# Mutating a nanobody against a Clostridium sigma factor

The target is a sigma-70 family RNA polymerase sigma factor from Clostridium.

Target sequence: MNNIKLKILNFKCNDEDYLINKAIYGDKQSFSELIKKHKGYLYRTAYSYVKNEDYALEILQECTYRALLNIGKLKNSNYFKTWITRIIINCSIDFINKDSKVVQFNDEVVTNYEEAYLEEKLDLYNAMIC

Starting nanobody, numbered sequentially along the chain: QVQLQESGGGLVQPGGSLRLSCAASGSRSPDELFGWYRQTPGNQRELVATIFTPYLLMYADSLKGRFTISRENAENTVYLQMNSLKPEDTAIYYCKYYREVSDTYLADYWGQGTQVTVSS

Backbone model:
């Protein structure tokens, strides 16, 4: 009996569009939940650029900060995934360019890594985000 | 501009506790990002903890819940509570503040660092 009520509440609380709209209007708890939901994706994206766990975590930190400052500018909740993806990619590129004296950019890096390897690193990352 | 002043470091026995403070002066808002990093000789600085919102914190996995970051908004102060300290926690601890300069660049501001030494 209690499980039925929990399932109904969980279904309603898991509406990502609801979280995005609240975050756009400044609700920090909703923003935090959005980041937690997408952290695995964001981490894997950063890792594909830098191939380094510590760098990927620093990039995720920068992405989270930029997203916090700018989510109120998002015009339509339907663009959230594309919007946050652009941020993590830009943070990754900026991170790479900080160590370079030459402005010759290389976009060819596409990693074919095992999902299981990334899931292990996500477990470590989950312990870092409380 | 924001000025950062760390305090609270020192010598402590294994299993002991310290609370580091980072006092920020200058223009601040509740949404400013602060974090703690540490550095041992010969290594790069590593993330210890960051606070983004009251609901979103980031910790290095190796801490296993021993460290807690917190913020006193009225005092412009960020704290790092360090419990159950181990010799491997010996490092210089730095407070860090991020400020957005453009959509593609964050400027880093660092404190002077405070030494934490955990001895047997």
């Amino acid at each position: 009996m209690n499980n039925i009520k929990l399932k109904i509440l969980n279904f309603k609380c898991n509406d990502e569009d609801y979280l995005i709209n609240k975050a756009i209007y400044g609700d920090k708890q909703s923003f935090s939940e959005l980041i937690k939901k997408h952290k695995g994706y964001l981490y894997r994206t950063a890792y594909s650029y830098v191939k380094n766990e510590d760098y990927a975590l620093e990039i995720l930190q920068e992405c989270t900060y930029r997203a916090l400052l700018n989510i109120g500018k998002l015009k339509n909740s339907n663009y959230f995934k594309t919007w946050i993806t652009r941020i993590i990619i830009n943070c990754s590129i900026d991170f790479i360019n900080k160590d370079s004296k030459v402005v010759q950019f290389n976009d060819e890096v596409v990693t074919n890594y095992e999902e299981a390897y990334l899931e292990e690193k996500l477990d470590l990352y989950n312990a870092m985000i409380c | 501009q924001v000025q950062l002043q760390e305090s609270g470091g020192g010598l402590v026995q294994p299993g002991g506790s310290l609370r580091l403070s980072c006092a920020a002066s200058g223009s601040r808002s509740p949404d400013e990002l602060f974090g703690w990093y540490r550095q041992t000789p010969g290594n790069q600085r590593e993330l210890v903890a960051t606070i983004f919102t009251p609901y979103l914190l980031m910790y290095a996995d190796s801490l296993k819940g021993r460290f807690t970051i917190s913020r006193e908004n009225a005092e412009n102060t960020v704290y790092l509570q360090m419990n159950s300290l181990k010799p491997e926690d010996t490092a210089i601890y730095y407070c860090k503040y991020y400020r957005e300069v453009s959509d593609t660049y964050l400027a880093d501001y660092w404190g002077q660092g405070t030494q934490v030494t955990v001895s047997s």

Structures and outcomes here are all computed predictions, not laboratory measurements.

## Round 1: D31→L

Q: For predicted binding, is D31→L an upgrade or a downgrade?

A: A downgrade. This CDR1 mutation trades a negative charge for a hydrophobic side chain. Neither version is placed reliably on the target, so contacts cannot explain the loss. The starting design remains the baseline.

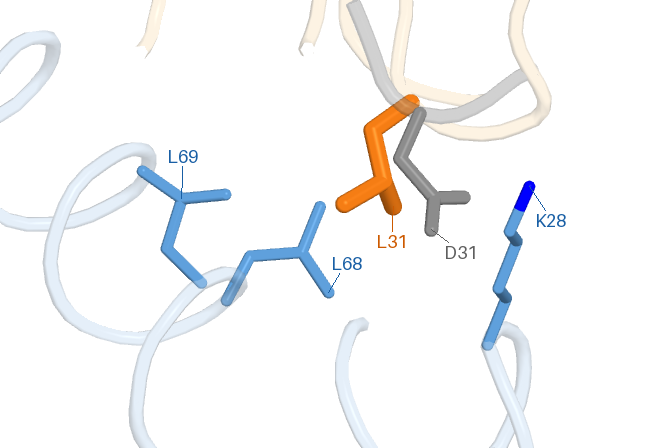
D31→L near target K28, L68 and L69, with the old side chain gray, the new one orange and target residues blue. Each close-up shows one of several predicted models, with close polar atoms joined by dashes; the text follows the consensus of the predictions, so the two can differ.

## Round 2: Y105→V

Q: Is the Y105→V variant expected to keep, gain or lose binding?

A: Likely to keep it. The smaller valine in CDR3 makes no consistent contact with the target, and it is not carried forward.

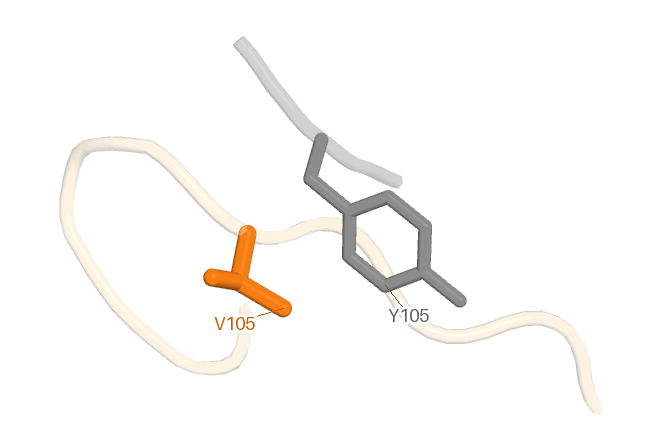
Y105→V, with the old binder overlaid on the new pose and no target residue close enough to draw.

## Round 3: T53→V

Q: In which direction does T53→V push predicted binding?

A: Downward. Valine keeps the shape of this CDR2 threonine but lacks its hydroxyl. That group may matter, though neither pose is dependable enough to tell. T53 stays.

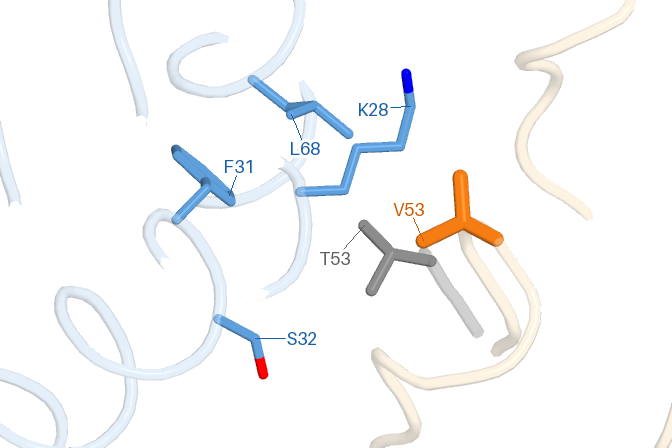
T53→V near target K28, F31, S32 and L68.

## Round 4: Y98→H + R99→I

Q: Does Y98→H + R99→I leave modelled binding better or worse than the baseline?

A: Worse. CDR3 gets a smaller ring and loses a positive charge. The pose remains uncertain, neither mutation can be blamed alone, and both are dropped.

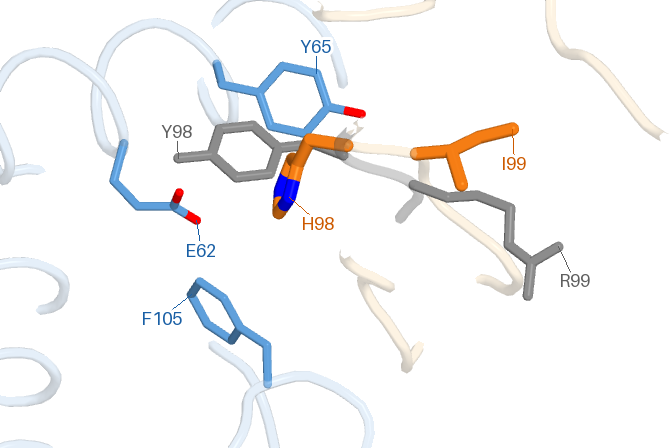
Y98→H + R99→I near target E62, Y65 and F105, with the old binder overlaid on the new pose.

## Round 5: M58→I + L106→S

Q: Does the M58→I + L106→S variant retain less predicted affinity than the baseline?

A: Yes, it retains less. CDR2 gains a branched side chain and CDR3 loses a hydrophobic one, with no trustworthy pose to show which matters. Neither mutation is kept.

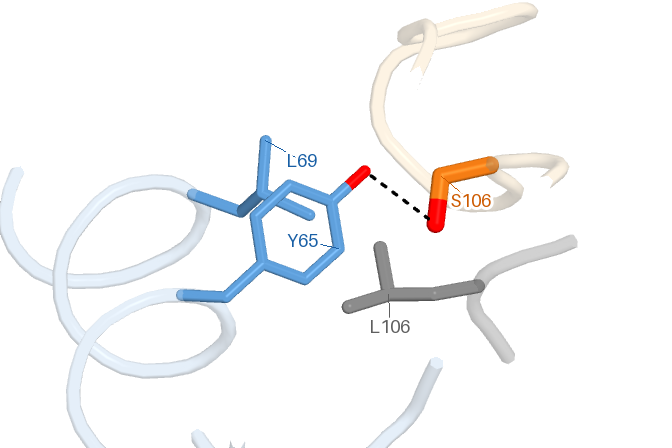
L106→S near target Y65 and L69, with the old binder overlaid on the new pose.

## Round 6: T104→I

Q: Is T104→I an upgrade or a downgrade for computed binding?

A: A downgrade. This CDR3 position becomes larger and nonpolar, but the binder's placement is too uncertain to suggest a cause. The baseline stands.

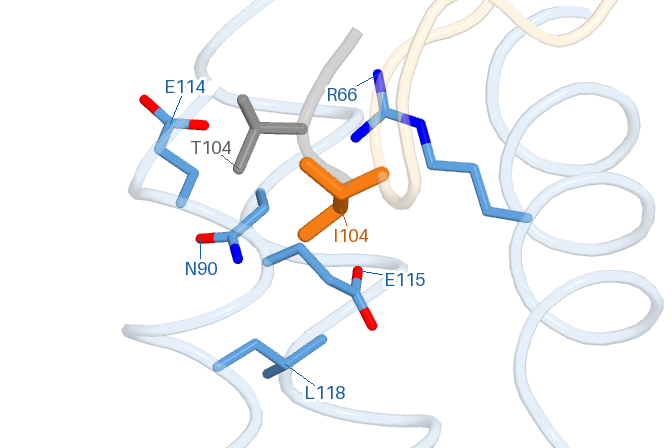
T104→I near target R66, N90, E114, E115 and L118, with the old binder overlaid on the new pose.

## Round 7: Y55→D

Q: Should we expect Y55→D to keep, gain or lose binding?

A: Likely to lose binding. A short acid replaces an aromatic ring in CDR2, again with no reliable contacts to interpret. The binder keeps Y55.

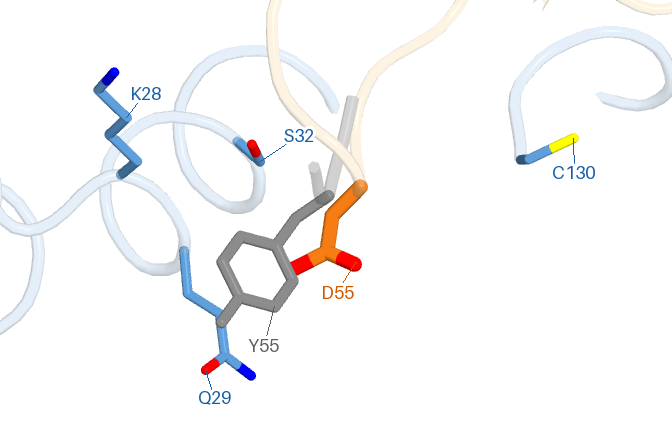
Y55→D near target K28, Q29, S32 and C130.

## Round 8: Y98→K

Q: Which way does Y98→K move predicted binding?

A: Sharply upward. Where the baseline has no settled pose, K98 in CDR3 forms a salt bridge with target E62, lies against target Y65 and makes a backbone hydrogen bond with it. Lysine supplies a positive charge that tyrosine lacks, and pairing it with E62 plausibly anchors the binder. This variant becomes the baseline.

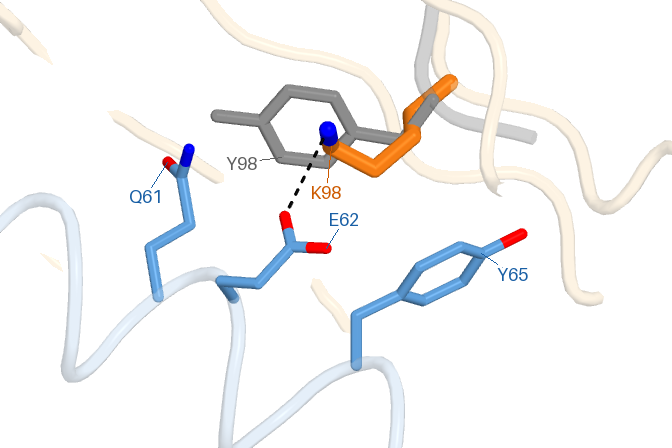
Y98→K near target Q61, E62 and Y65.

## Round 9: R99→Q + T104→N

Q: Is modelled binding better or worse with R99→Q + T104→N?

A: Better. In CDR3, Q99 only grazes target Y65, as the arginine does, while N104 brushes target N70 where threonine has no steady partner. Binder D31 also gains a backbone hydrogen bond to target Y65, so the benefit may be indirect. Neither mutation can take sole credit, and both join the baseline.

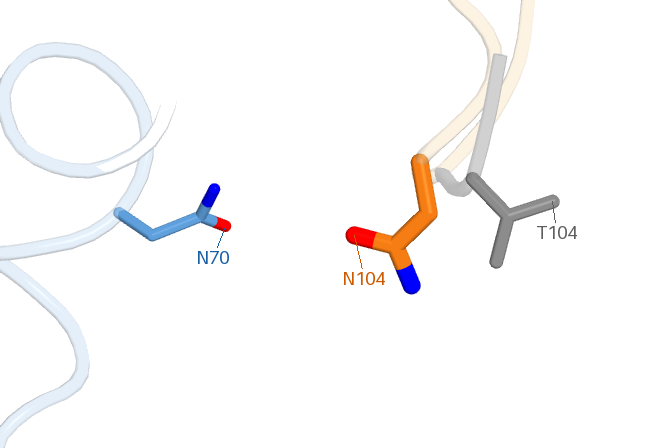
T104→N near target N70.

## Round 10: F52→D

Q: Does the F52→D variant hold less computed affinity than the baseline?

A: Yes, far less. The CDR2 phenylalanine rests against target Q61, T64 and Y65, whereas with aspartate the binder has no dependable pose. A small, charged group probably cannot replace a broad ring on this helix face. F52 stays.

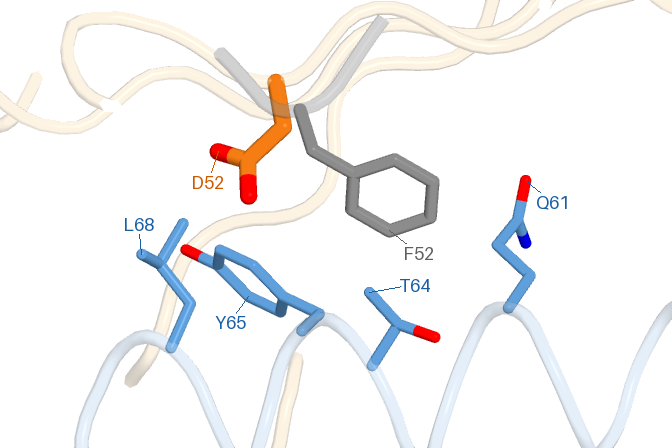
F52→D near target Q61, T64, Y65 and L68, with the variant overlaid on the earlier pose.

## Round 11: L56→I

Q: For predicted binding, is L56→I a step up or a step down?

A: A large step down. The CDR2 leucine nestles against target S32, I35 and K36, while isoleucine meets F31 and S32. Elsewhere, binder Y37 loses its hydrogen bond to target E58, binder T53 leaves target L68, and binder F52 trades target Q61 for L68. A new hydrogen bond from binder Q44 to target Y55 does not compensate. Branching nearer the backbone seems to disturb the wider fit, and L56 stays.

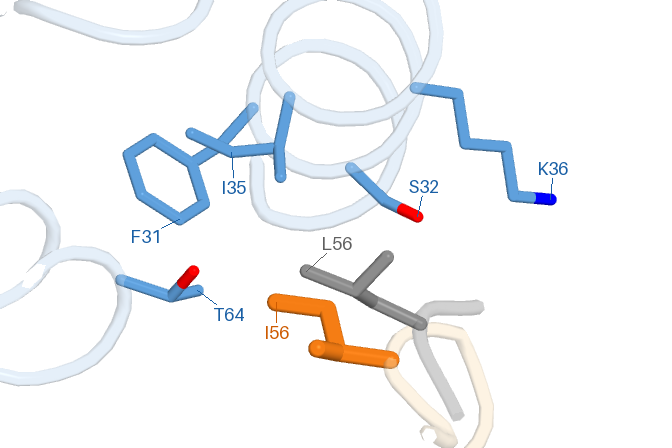
L56→I near target F31, S32, I35, K36 and T64.

## Round 12: L56→D

Q: Is L56→D expected to preserve, strengthen or weaken binding?

A: Likely to weaken it greatly. Aspartate keeps target S32 but loses I35 and K36. Binder L47 and F52 part from target Q61, and binder T53 from target K28, although binder D31 picks up target L68. Together with round 11, this suggests that both leucine's shape and its nonpolar character matter. The baseline is unchanged.

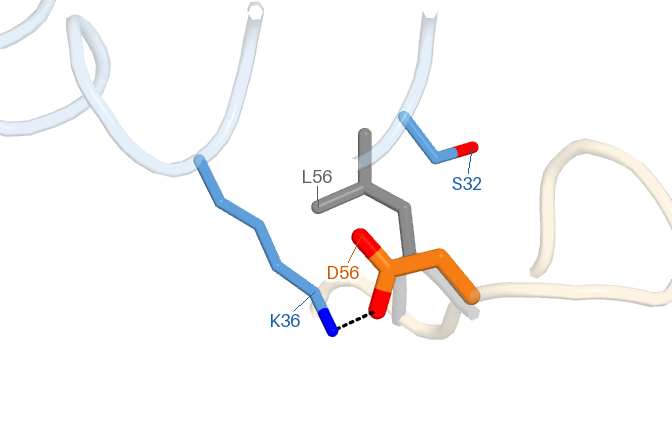
L56→D near target S32 and K36, with the old binder overlaid on the new pose.

## Round 13: Y59→W

Q: In which direction does Y59→W push computed binding?

A: Steeply downward. Either ring at this CDR2 position only skims target L57, so direct contacts do not explain the drop. Binder D31 loses its backbone hydrogen bond to target Y65, perhaps an indirect effect of the added bulk. Y59 stays.

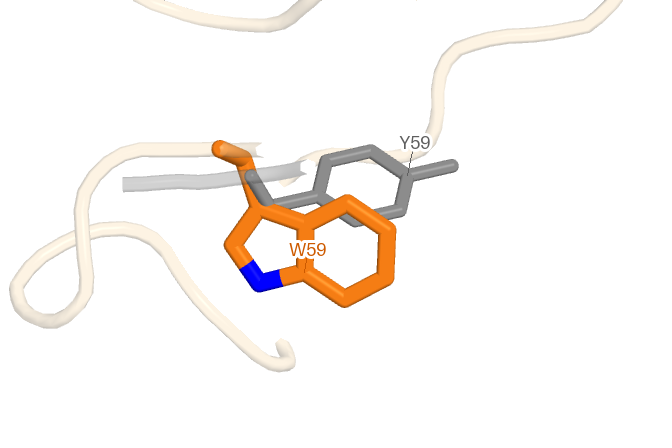
Y59→W, with no target residue close enough to draw.

## Round 14: M58→L

Q: Does M58→L leave predicted binding better or worse than the baseline?

A: Better. The CDR2 methionine touches target L60 and Q61; leucine sits against L57 and Q61, and the pose shifts. A less flexible hydrophobic side chain may fit this patch more snugly. Round 5's isoleucine is no clean comparison, since it comes with a second mutation on an earlier baseline. L58 is carried forward.

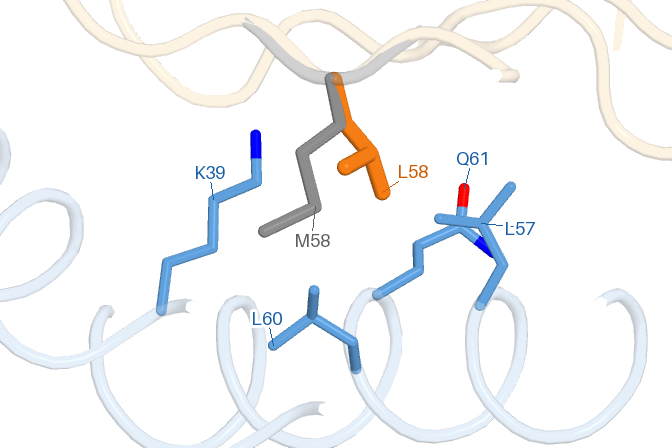
M58→L near target K39, L57, L60 and Q61, with the old binder overlaid on the new pose.

## Round 15: D103→E

Q: Does the D103→E variant retain less modelled affinity than the baseline?

A: No, about the same. Either acid at this CDR3 position forms a salt bridge with target K73. The pose shifts, apparently accommodating the extra length. The baseline keeps D103.

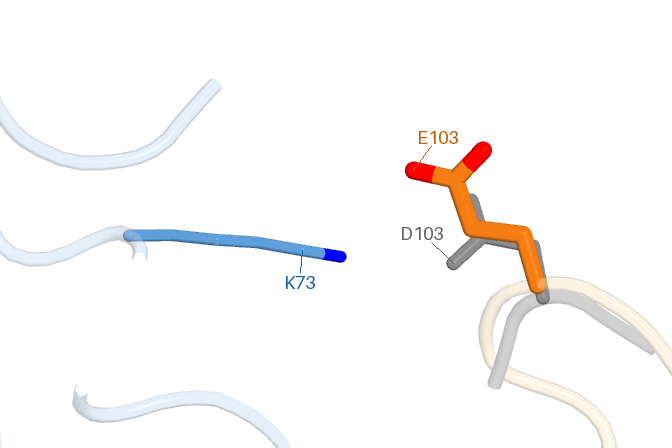
D103→E near target K73.

## Round 16: D31→L + E100→Q

Q: Is D31→L + E100→Q a predicted upgrade or downgrade for binding?

A: A large downgrade. D31 in CDR1 has a salt bridge to target K28, a backbone hydrogen bond to target Y65 and contact with target L69; leucine keeps none of these. In CDR3, E100 and Q100 both lie against target L69. The pose shifts, separating binder T53, L58 and L106 from target L68, L57 and R66, respectively. The contacts point toward D31→L, but this round does not isolate it. Both mutations are dropped.

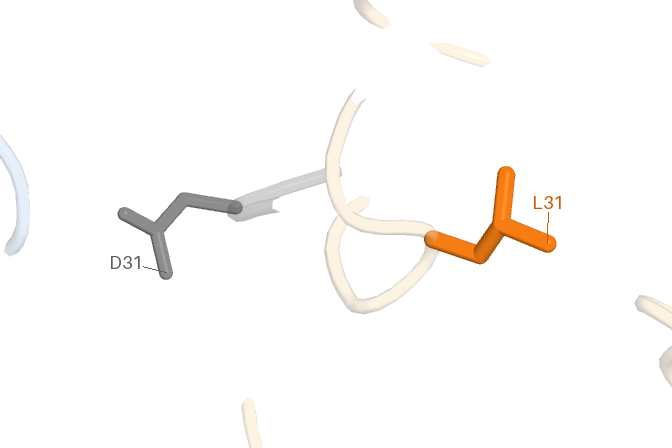
D31→L, with the old binder overlaid on the new pose and no target residue close enough to draw.

## Round 17: D31→S

Q: Is the D31→S variant expected to keep, gain or lose binding?

A: Likely to lose a great deal. Serine preserves the backbone hydrogen bond to target Y65, but the salt bridge to target K28 and the contact with target L69 disappear, and the pose moves. With rounds 1 and 16, this suggests that the negative charge matters. D31 stays.

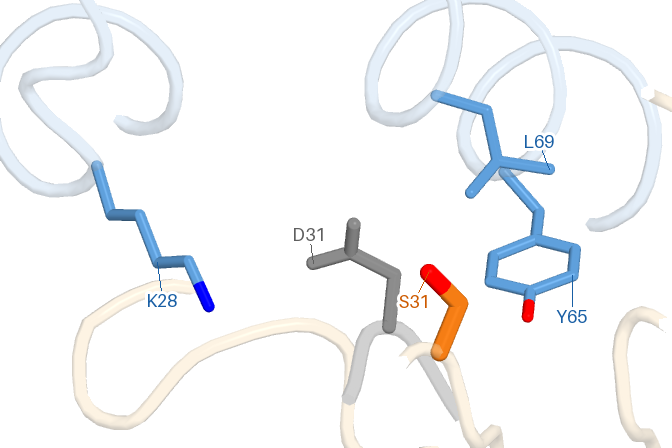
D31→S near target K28, Y65 and L69.

## The best design: M58→L + Y98→K + R99→Q + T104→N

The round 14 design is the best overall, with a confidently modelled interface and far better predicted binding than the start.

Final sequence: QVQLQESGGGLVQPGGSLRLSCAASGSRSPDELFGWYRQTPGNQRELVATIFTPYLLLYADSLKGRFTISRENAENTVYLQMNSLKPEDTAIYYCKYKQEVSDNYLADYWGQGTQVTVSS

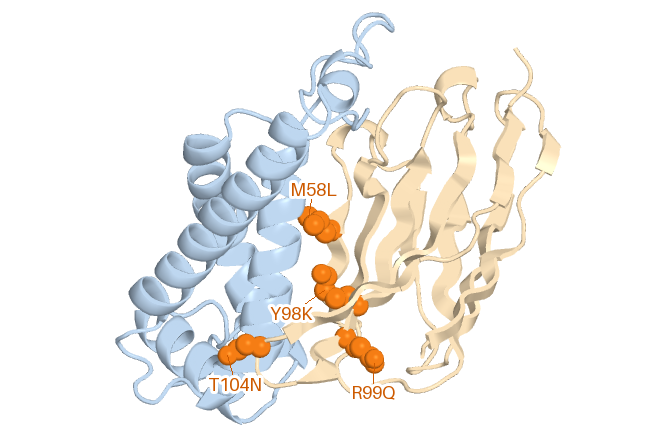
The whole final complex, with the target pale blue, the binder pale orange and side chains that differ from the start as orange spheres.

## What this target wants from a binder

The predictions favor complementary charges on the target's helices: binder K98 facing target E62, binder D31 facing target K28, and either acid at binder position 103 facing target K73.

They also favor closely fitted nonpolar side chains in CDR2: a ring at 52 against target Q61, T64 and Y65, leucine at 56 against target F31, S32, I35 and K36, and leucine at 58 against target L57 and Q61. Hydrogen bonds surround these in the final model, from binder Y37 to target E58 and Q61, binder T50 to target Q61, and binder T53 to target S32.

In the binder, the predictions argue against removing the acid at 31, placing aspartate at 52, 55 or 56, and assuming that similar side chains are interchangeable: T53→V lowers predicted binding, and L56→I and Y59→W lower it sharply.